# Antibody variants against an extradiol dioxygenase

The site on this Bacteroidota extradiol dioxygenase posed a mixed chemical problem. Its strands carried hydrophobic side chains among polar and acidic ones, with arginines on a nearby helix and a glycine-containing loop alongside. An antibody Fv had to cover the nonpolar surface while compensating for the water it stripped from charges and backbone groups.

Target sequence: MATNIPKQYNRIMPYLILKDARDFLRFMERVFDAQEQLIVPGENGGIMHGELRIGDDTVIMFAEASDQFTVMNAGLYIHVEDADTTYEKALQAGAKTVPGQEPSDKDYGRTCGVKDPFGNTWWITAVSQ

Starting Fv: VH: QVQLQESGPGLVKPSETLSLTCTVSGFTHPYTLDHWVRQAPGKGLEWLGVIYNEETKFYNTPFTSRLTISVDTSKNQFSLKLSSVTAADTAVYYCARTEPSEVKHWGQGTLVTVSS VL: EIVLTQSPDFQSVTPKEKVTITCRASQSVDNYLHWYQQKPDQSPKLLIKHASKLMSGIPSRFSGSGSGTDFTLTINSLEAEDAATYYCQQTFDPPLTFGQGTKLEIK

Predicted starting complex, target first:
Amino acid sequence: MATNIPKQYNRIMPYLILKDARDFLRFMERVFDAQEQLIVPGENGGIMHGELRIGDDTVIMFAEASDQFTVMNAGLYIHVEDADTTYEKALQAGAKTVPGQEPSDKDYGRTCGVKDPFGNTWWITAVSQ
Amino acid sequence: QVQLQESGPGLVKPSETLSLTCTVSGFTHPYTLDHWVRQAPGKGLEWLGVIYNEETKFYNTPFTSRLTISVDTSKNQFSLKLSSVTAADTAVYYCARTEPSEVKHWGQGTLVTVSS
Amino acid sequence: EIVLTQSPDFQSVTPKEKVTITCRASQSVDNYLHWYQQKPDQSPKLLIKHASKLMSGIPSRFSGSGSGTDFTLTINSLEAEDAATYYCQQTFDPPLTFGQGTKLEIK
């Protein structure tokens, strides 16, 4: 029996509530080549509800934090083509290395950990070819 | 494929309420931005308002006291009510829907004439 | 409220020539600027989203550029079917305003 999932969505989608949500969108575009899927605008260029897509198979939802909806960030594991390139883009976009998690080779691939300016932790892995 | 169709009276008397419904047929995304736009004869496009849900909607400034936009997801419809109309509200009224990935669908438009 | 001012209001153009239409926003709209084409008695048709992204099915002679406050729609090698009124719209900050329109006619 198949679950009816709208074709623009996934079975599970992270929903992040963040301060400076428009900056988060720019971070995701710069670092992970995310594409904007839907923006419900708020006042003064704010984002009441946002959706971004990474590749063909991943959607992340997000919104600007408010008094009613306080910050909700996450730890996220992401597969990328090149961990070193993604790592450097993340640092240039304001992320900081998780201590001890500089890019290094593991049996499964090359991996690193960063914390973005919005409070999310990203574990970034390029699986060995 | 998604189709939008405006419906409602084509003639409204001054001081009364203009009421239109946009019916959406075909498969559509459950989370959309629903717009009303109008165009007076020989004039440009005028954005009236948008609704995401009953708690998140925005109206163009001149209309904030007269305009109500509502959504009925069970009928796949959204509606416009514009109160206290005058001849200046004579226009073609369009409904439109923005789906994820900025896919935008427009109705054919319906002329509403405000006349005694 | 963000005001969009298009230029020119009207232009009569010769087929196969390049046409440039501008849209200036009263404040930054980032890349949330979209271009529509409207032919007589028809609904508006979205040509370009987010300043420069051509919609599926739109001929490649159409292109868009700009960010912030200054935006341009370009038609490279105009065809007779491109006679229409063109509008910019911003979706950065409500109200989601349109420009006043630019009417193109064929000489």
């Amino acid at each position: 029996m198949a679950t009816n999932i709208p074709k623009q969505y996934n079975r599970i989608m992270p929903y992040l509530i963040l301060k400076d949500a428009r900056d988060f969108l720019r971070f995701m575009e710069r670092v992970f080549d995310a594409q904007e899927q839907l923006i419900v605008p708020g006042e003064n260029g704010g984002i009441m509800h946002g959706e971004l897509r990474i590749g063909d198979d991943t959607v992340i939802m997000f919104a600007e934090a408010s008094d009613q909806f306080t910050v909700m960030n996450a730890g996220l594991y992401i597969h990328v083509e090149d961990a070193d390139t993604t790592y450097e883009k993340a640092l240039q976009a304001g992320a900081k290395t998780v201590p001890g998690q500089e890019p290094s080779d593991k049996d499964y691939g090359r991996t690193c950990g960063v914390k973005d300016p919005f409070g999310n932790t990203w574990w970034i892995t390029a699986v060995s070819q | 494929q998604v189709q939008l169709q405006e419906s409602g009276p084509g003639l409204v008397k001054p001081s009364e309420t203009l009421s239109l419904t946009c019916t959406v047929s075909g498969f559509t995304h459950p989370y959309t931005l629903d717009h009303w736009v109008r165009q007076a004869p020989g004039k440009g496009l005028e954005w009236l308002g948008v609704i995401y849900n009953e708690e998140t909607k925005f109206y163009n400034t001149p209309f904030t006291s007269r305009l109500t936009i509502s959504v009925d997801t069970s009928k796949n419809q959204f509606s416009l009510k514009l109160s206290s109309v005058t001849a200046a509200d004579t226009a073609v009224y369009y409904c439109a829907r923005t789906e994820p990935s900025e896919v935008k669908h427009w109705g054919q438009g319906t002329l509403v004439t405000v006349s005694s | 409220e963000i005001v969009l001012t298009q230029s020119p209001d009207f232009q009569s153009v010769t087929p196969k020539e390049k046409v440039t239409i501008t849209c200036r926003a009263s404040q930054s709209v980032d890349n949330y600027l979209h271009w529509y084409q409207q032919k007589p008695d028809q609904s508006p048709k979205l040509l370009i989203k987010h300043a420069s992204k051509l919609m599926s099915g739109i001929p490649s002679r159409f292109s868009g550029s700009g960010s912030g406050t200054d935006f341009t729609l370009t038609i490279n090698s105009l065809e007779a079917e491109d006679a229409a009124t063109y509008y910019c719209q911003q979706t950065f900050d409500p109200p989601l305003t349109f420009g006043q329109g630019t009417k193109l006619e064929i000489k």

All structures and outcomes here were predicted by a structural model and, though plausible, have not been checked by experiment. Residues are numbered sequentially along each chain, without an antibody numbering scheme. Each mutation was made in, and compared with, the best design so far, called the parent.

## 1. Light-chain Y32I

Light-chain Y32, in CDR-L1, lay against target R22 and E36 and hydrogen-bonded to both. With isoleucine there, the modelled interface was essentially unchanged, and the parent was retained. I32 still touched R22 but made neither hydrogen bond, and heavy-chain S101 lost its backbone bond to target Q37. These bonds apparently contributed little net benefit in this setting.

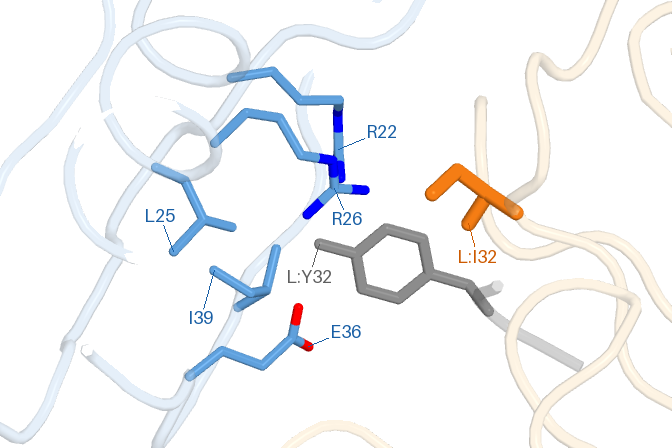
Light-chain Y32I, with the old side chain in gray, the new one in orange, and target R22, L25, R26, E36 and I39 in blue. Dashes in these pictures mark polar contacts in a single prediction; the text follows the consensus of the predictions, so the two can differ.

## 2. Light-chain P94N

In CDR-L3, light-chain P94 rested on target P41. Replacing it with asparagine improved the modelled interface, and this variant became the parent. N94 hydrogen-bonded to the backbone of P41 and formed a backbone-to-backbone bond with target G42. Proline has neither a backbone NH nor a polar side chain, so asparagine probably suited this exposed stretch of backbone better. The gain came despite lost hydrogen bonds from the light chain to target R22 and Q35.

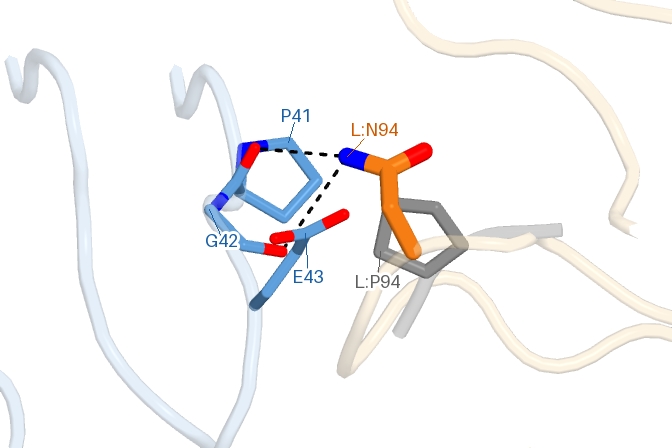
Light-chain P94N beside target P41, G42 and E43.

## 3. Light-chain D30V

Light-chain D30, in CDR-L1, formed a salt bridge with R26 on the target helix. The modelled interface deteriorated when valine took its place, and the mutation was dropped. V30 only grazed the arginine, suggesting that a small hydrophobic group could not make up for the lost charge pair.

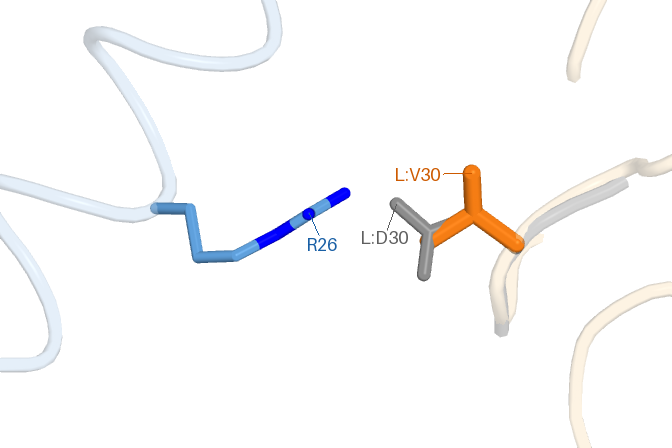
Light-chain D30V beside target R26.

## 4. Heavy-chain Y52F

Heavy-chain Y52, in CDR-H2, sat against target V40 and H49. Removing its hydroxyl by mutation to phenylalanine left the modelled interface about the same, so tyrosine stayed. F52 kept both contacts, which pointed to the ring as the useful part.

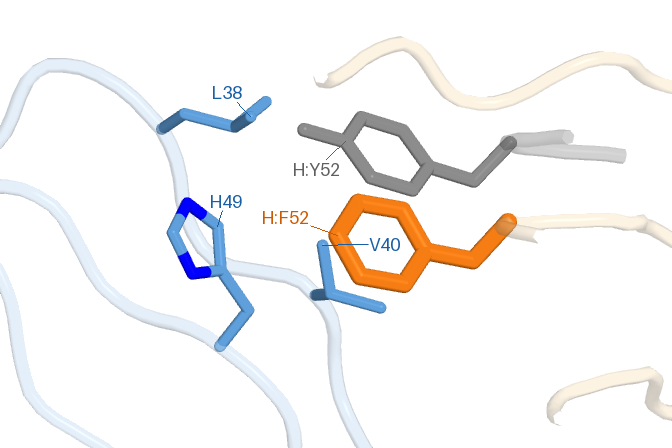
Heavy-chain Y52F with target L38, V40 and H49.

## 5. Heavy-chain L33F

Heavy-chain L33, in CDR-H1, also touched target V40. On enlargement to phenylalanine, the modelled interface deteriorated, and leucine was kept. F33 reached target L38 as well as V40, while heavy-chain Y52 gained contact with target M48. These additions did not explain the result, although crowding by the rigid ring was one possibility.

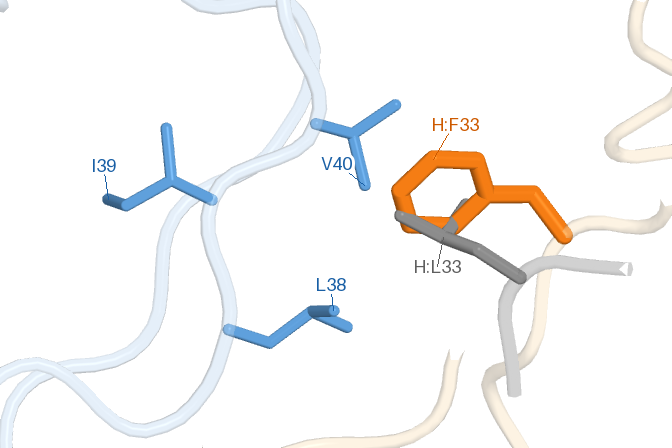
Heavy-chain L33F with target L38, I39 and V40.

## 6. Light-chain N31D

Light-chain N31, in CDR-L1, made only glancing contact with target R26. Aspartate at this position improved the modelled interface and was carried forward. D31 formed a salt bridge with R26, joining its neighbour D30, and light-chain D93 gained a hydrogen bond to the backbone of target E43. Since asparagine and aspartate are nearly the same shape, the added negative charge was the likely cause.

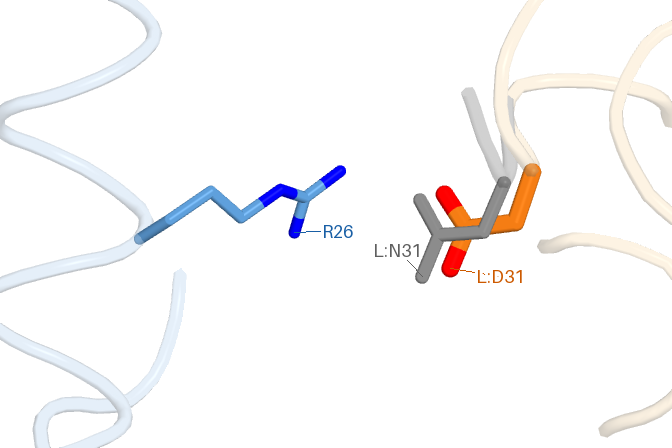
Light-chain N31D beside target R26.

## 7. Light-chain N94M

This trial put methionine in place of light-chain N94, which bonded to the backbone of target P41 and G42. The modelled interface deteriorated, and the parent stood. M94 preserved the backbone bond to G42 but offered P41 only nonpolar contact. This suggested that asparagine's advantage involved its side-chain amide, beyond simply being free of proline's ring.

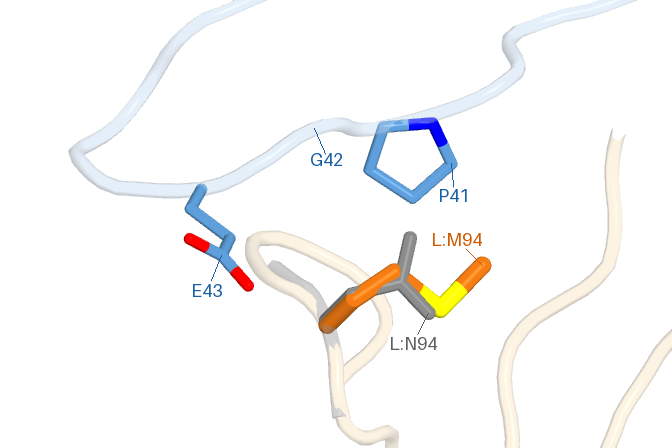
Light-chain N94M with target P41, G42 and E43.

## 8. Heavy-chain S101T

Heavy-chain S101, in CDR-H3, shared a backbone hydrogen bond with target Q37. Threonine caused the modelled interface to deteriorate and was not kept. T101 leaned on Q37 without that bond, and light-chain D31 now lay near the like-charged target E36. The branched side chain may have shifted the fit; the missing bond alone was a doubtful explanation, as its loss had been tolerated in trial 1.

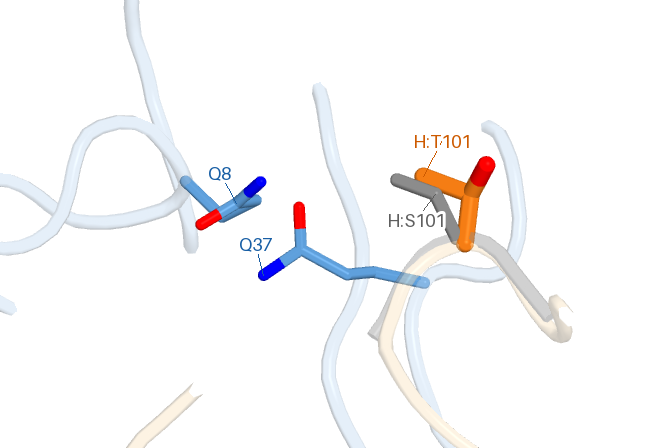
Heavy-chain S101T with target Q8 and Q37.

## 9. Heavy-chain Y52S

Serine replaced heavy-chain Y52, whose ring covered target V40 in this parent. The modelled interface deteriorated sharply, and the variant was set aside. S52 had no persistent contact with the target, and several CDR-H1 contacts rearranged. Serine was probably too small and polar to cover this hydrophobic part of the strand.

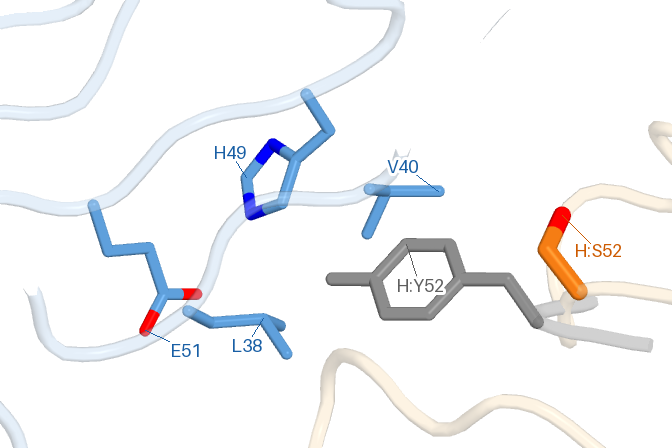
Heavy-chain Y52S with target L38, V40, H49 and E51.

## 10. Light-chain F92D

Light-chain F92, in CDR-L3, lay along target R22 and hydrogen-bonded to it through its own backbone. Mutation to aspartate brought a large deterioration in the modelled interface, so phenylalanine remained. The variant could not be placed reliably on the target, leaving no new contacts to interpret. An aromatic face can pack well against arginine, and an opposite charge was apparently no substitute here.

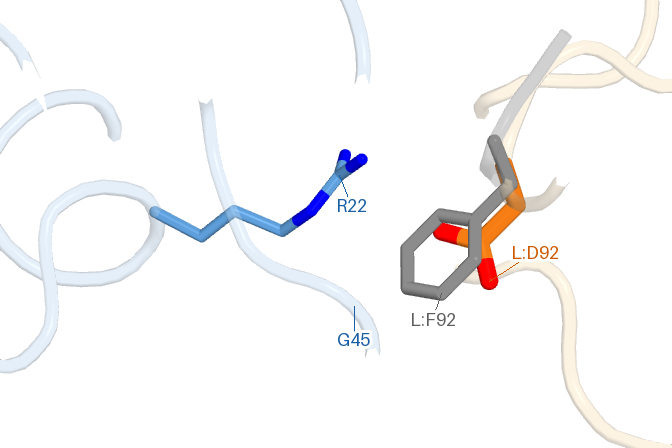
Light-chain F92D with target R22 and G45.

## 11. Heavy-chain F58A

Heavy-chain F58, in CDR-H2, contacted target E43 and M48. When it was trimmed to alanine, the modelled interface deteriorated, and the parent was kept. A58 made no lasting contact, and light-chain D93 lost its bond to the E43 backbone. The ring likely both covered M48 and helped steady the adjacent target loop.

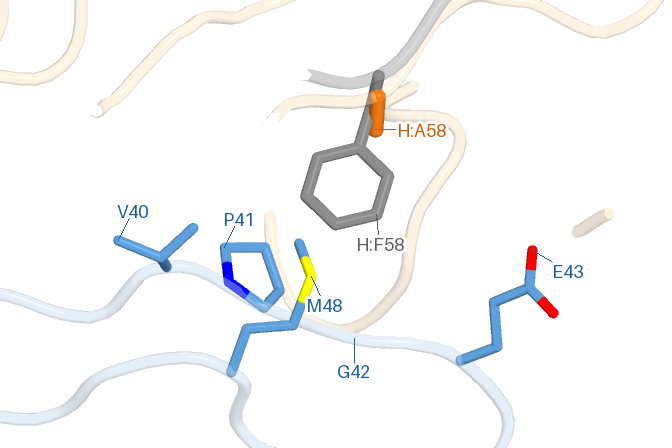
Heavy-chain F58A with target V40, P41, G42, E43 and M48.

## 12. Light-chain H50Y

Light-chain H50, in CDR-L2, only brushed target E36. With tyrosine substituted, the modelled interface deteriorated markedly, and histidine stayed. Y50 pressed against E36, while light-chain D93 and N94 lost hydrogen bonds to the backbone of target E43 and G42, respectively. The larger ring may have nudged the light chain out of position, with the cost appearing in another loop.

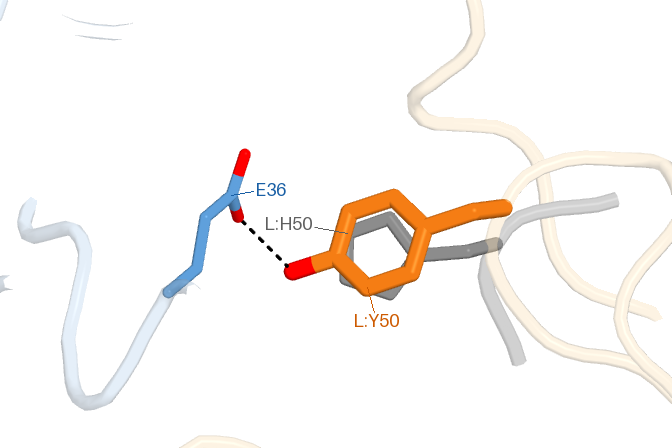
Light-chain H50Y beside target E36.

## 13. Light-chain D30K

Lysine reversed the charge of light-chain D30, a salt-bridge partner of target R26. A steep deterioration of the modelled interface followed, and the mutation was discarded. K30 paired with target D23 instead, and light-chain Y32 lost its hold on target E36. Together with the valine result, this implied a preference for negative charge near R26 that a different salt bridge could not satisfy.

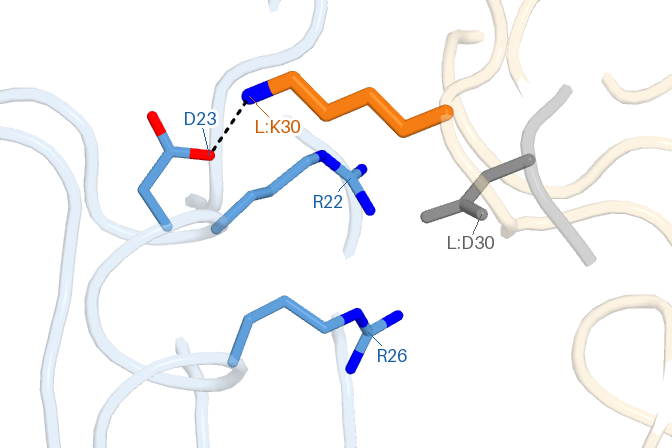
Light-chain D30K with target R22, D23 and R26.

## 14. Heavy-chain Y52L

Heavy-chain Y52, still resting on target V40, was changed to leucine. The modelled interface deteriorated, leaving the parent in place. L52 scarcely reached target V40 and H49. Leucine cost less than serine had, whereas phenylalanine had been neutral, so hydrophobicity seemed to help but not to replace the reach and flat face of a ring.

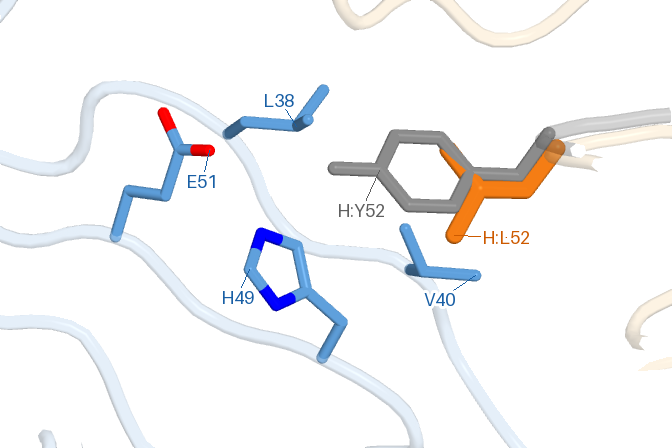
Heavy-chain Y52L with target L38, V40, H49 and E51.

## 15. Heavy-chain P100G

Heavy-chain P100, in CDR-H3, sat against target Q8 and Q37. The modelled interface improved with glycine, and this variant became the parent. G100 made backbone-to-backbone hydrogen bonds with target Q37 and I39, and light-chain H50 gained a hydrogen bond to target E36. Glycine's free NH and wider range of backbone angles probably let the loop pair with the target strand.

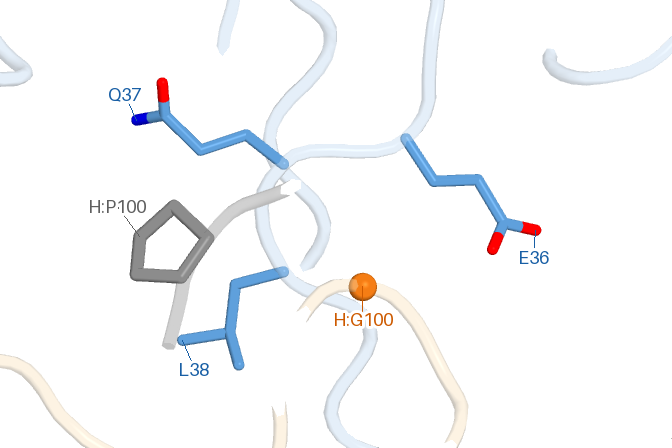
Heavy-chain P100G with target E36, Q37 and L38, the old binder superimposed on the new pose.

## 16. Heavy-chain Y52F

In the new parent, heavy-chain Y52 touched target L38, V40 and H49 and hydrogen-bonded to H49. Phenylalanine was substituted again, and the modelled interface held roughly steady, so the parent was retained. F52 kept contact with V40 and H49 without the hydrogen bond, while heavy-chain Y31 shifted from target Y9 to H49 and M61. The hydroxyl appeared dispensable even when it had a partner.

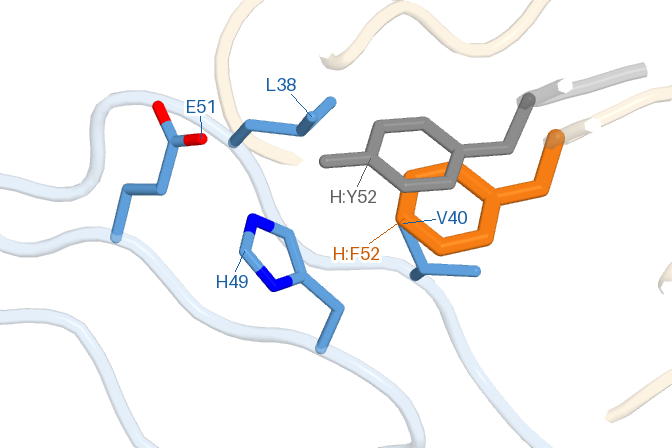
Heavy-chain Y52F with target L38, V40, H49 and E51.

## The final design

The best design was the variant from trial 15, which carried light-chain P94N, light-chain N31D and heavy-chain P100G. Its modelled interface was greatly improved over the start and was predicted with confidence.

Final Fv: VH: QVQLQESGPGLVKPSETLSLTCTVSGFTHPYTLDHWVRQAPGKGLEWLGVIYNEETKFYNTPFTSRLTISVDTSKNQFSLKLSSVTAADTAVYYCARTEGSEVKHWGQGTLVTVSS VL: EIVLTQSPDFQSVTPKEKVTITCRASQSVDDYLHWYQQKPDQSPKLLIKHASKLMSGIPSRFSGSGSGTDFTLTINSLEAEDAATYYCQQTFDNPLTFGQGTKLEIK

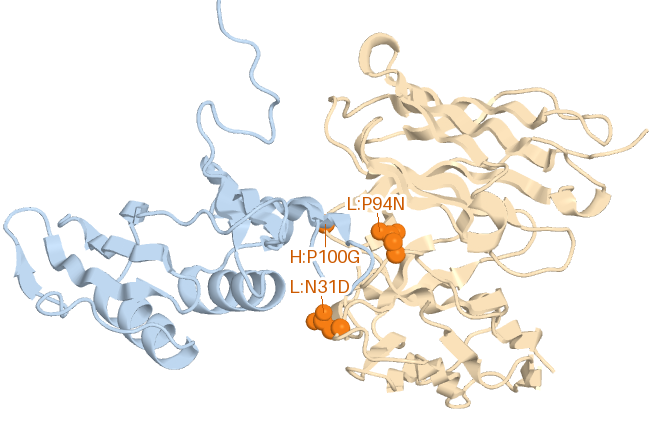
The whole final complex, with the target in pale blue, the binder in pale orange and side chains that differ from the start as orange spheres.

## What this target wants from a binder

The predictions favored hydrogen-bond partners for the target's exposed backbone. Glycine at heavy-chain 100 paired with target Q37 and I39, while light-chain N94 and D93 followed the target from P41 to G45. On the helix, they favored aspartates at light-chain 30 and 31 for target R26, but phenylalanine over aspartate at light-chain 92 for target R22.

The hydrophobic patch was best served by an aromatic ring, tyrosine or phenylalanine, at heavy-chain 52 over target V40 and H49. Leucine at heavy-chain 33 shared V40, and phenylalanine at heavy-chain 58 covered target E43 and M48.

The predictions disfavored proline at heavy-chain 100, nonpolar residues at light-chain 94, loss or reversal of the charge at light-chain 30, and removal of the rings at heavy-chain 52 and 58 or light-chain 92. They also disfavored the larger residues tried at heavy-chain 33, heavy-chain 101 and light-chain 50, each of which added local packing yet gave a poorer modelled interface.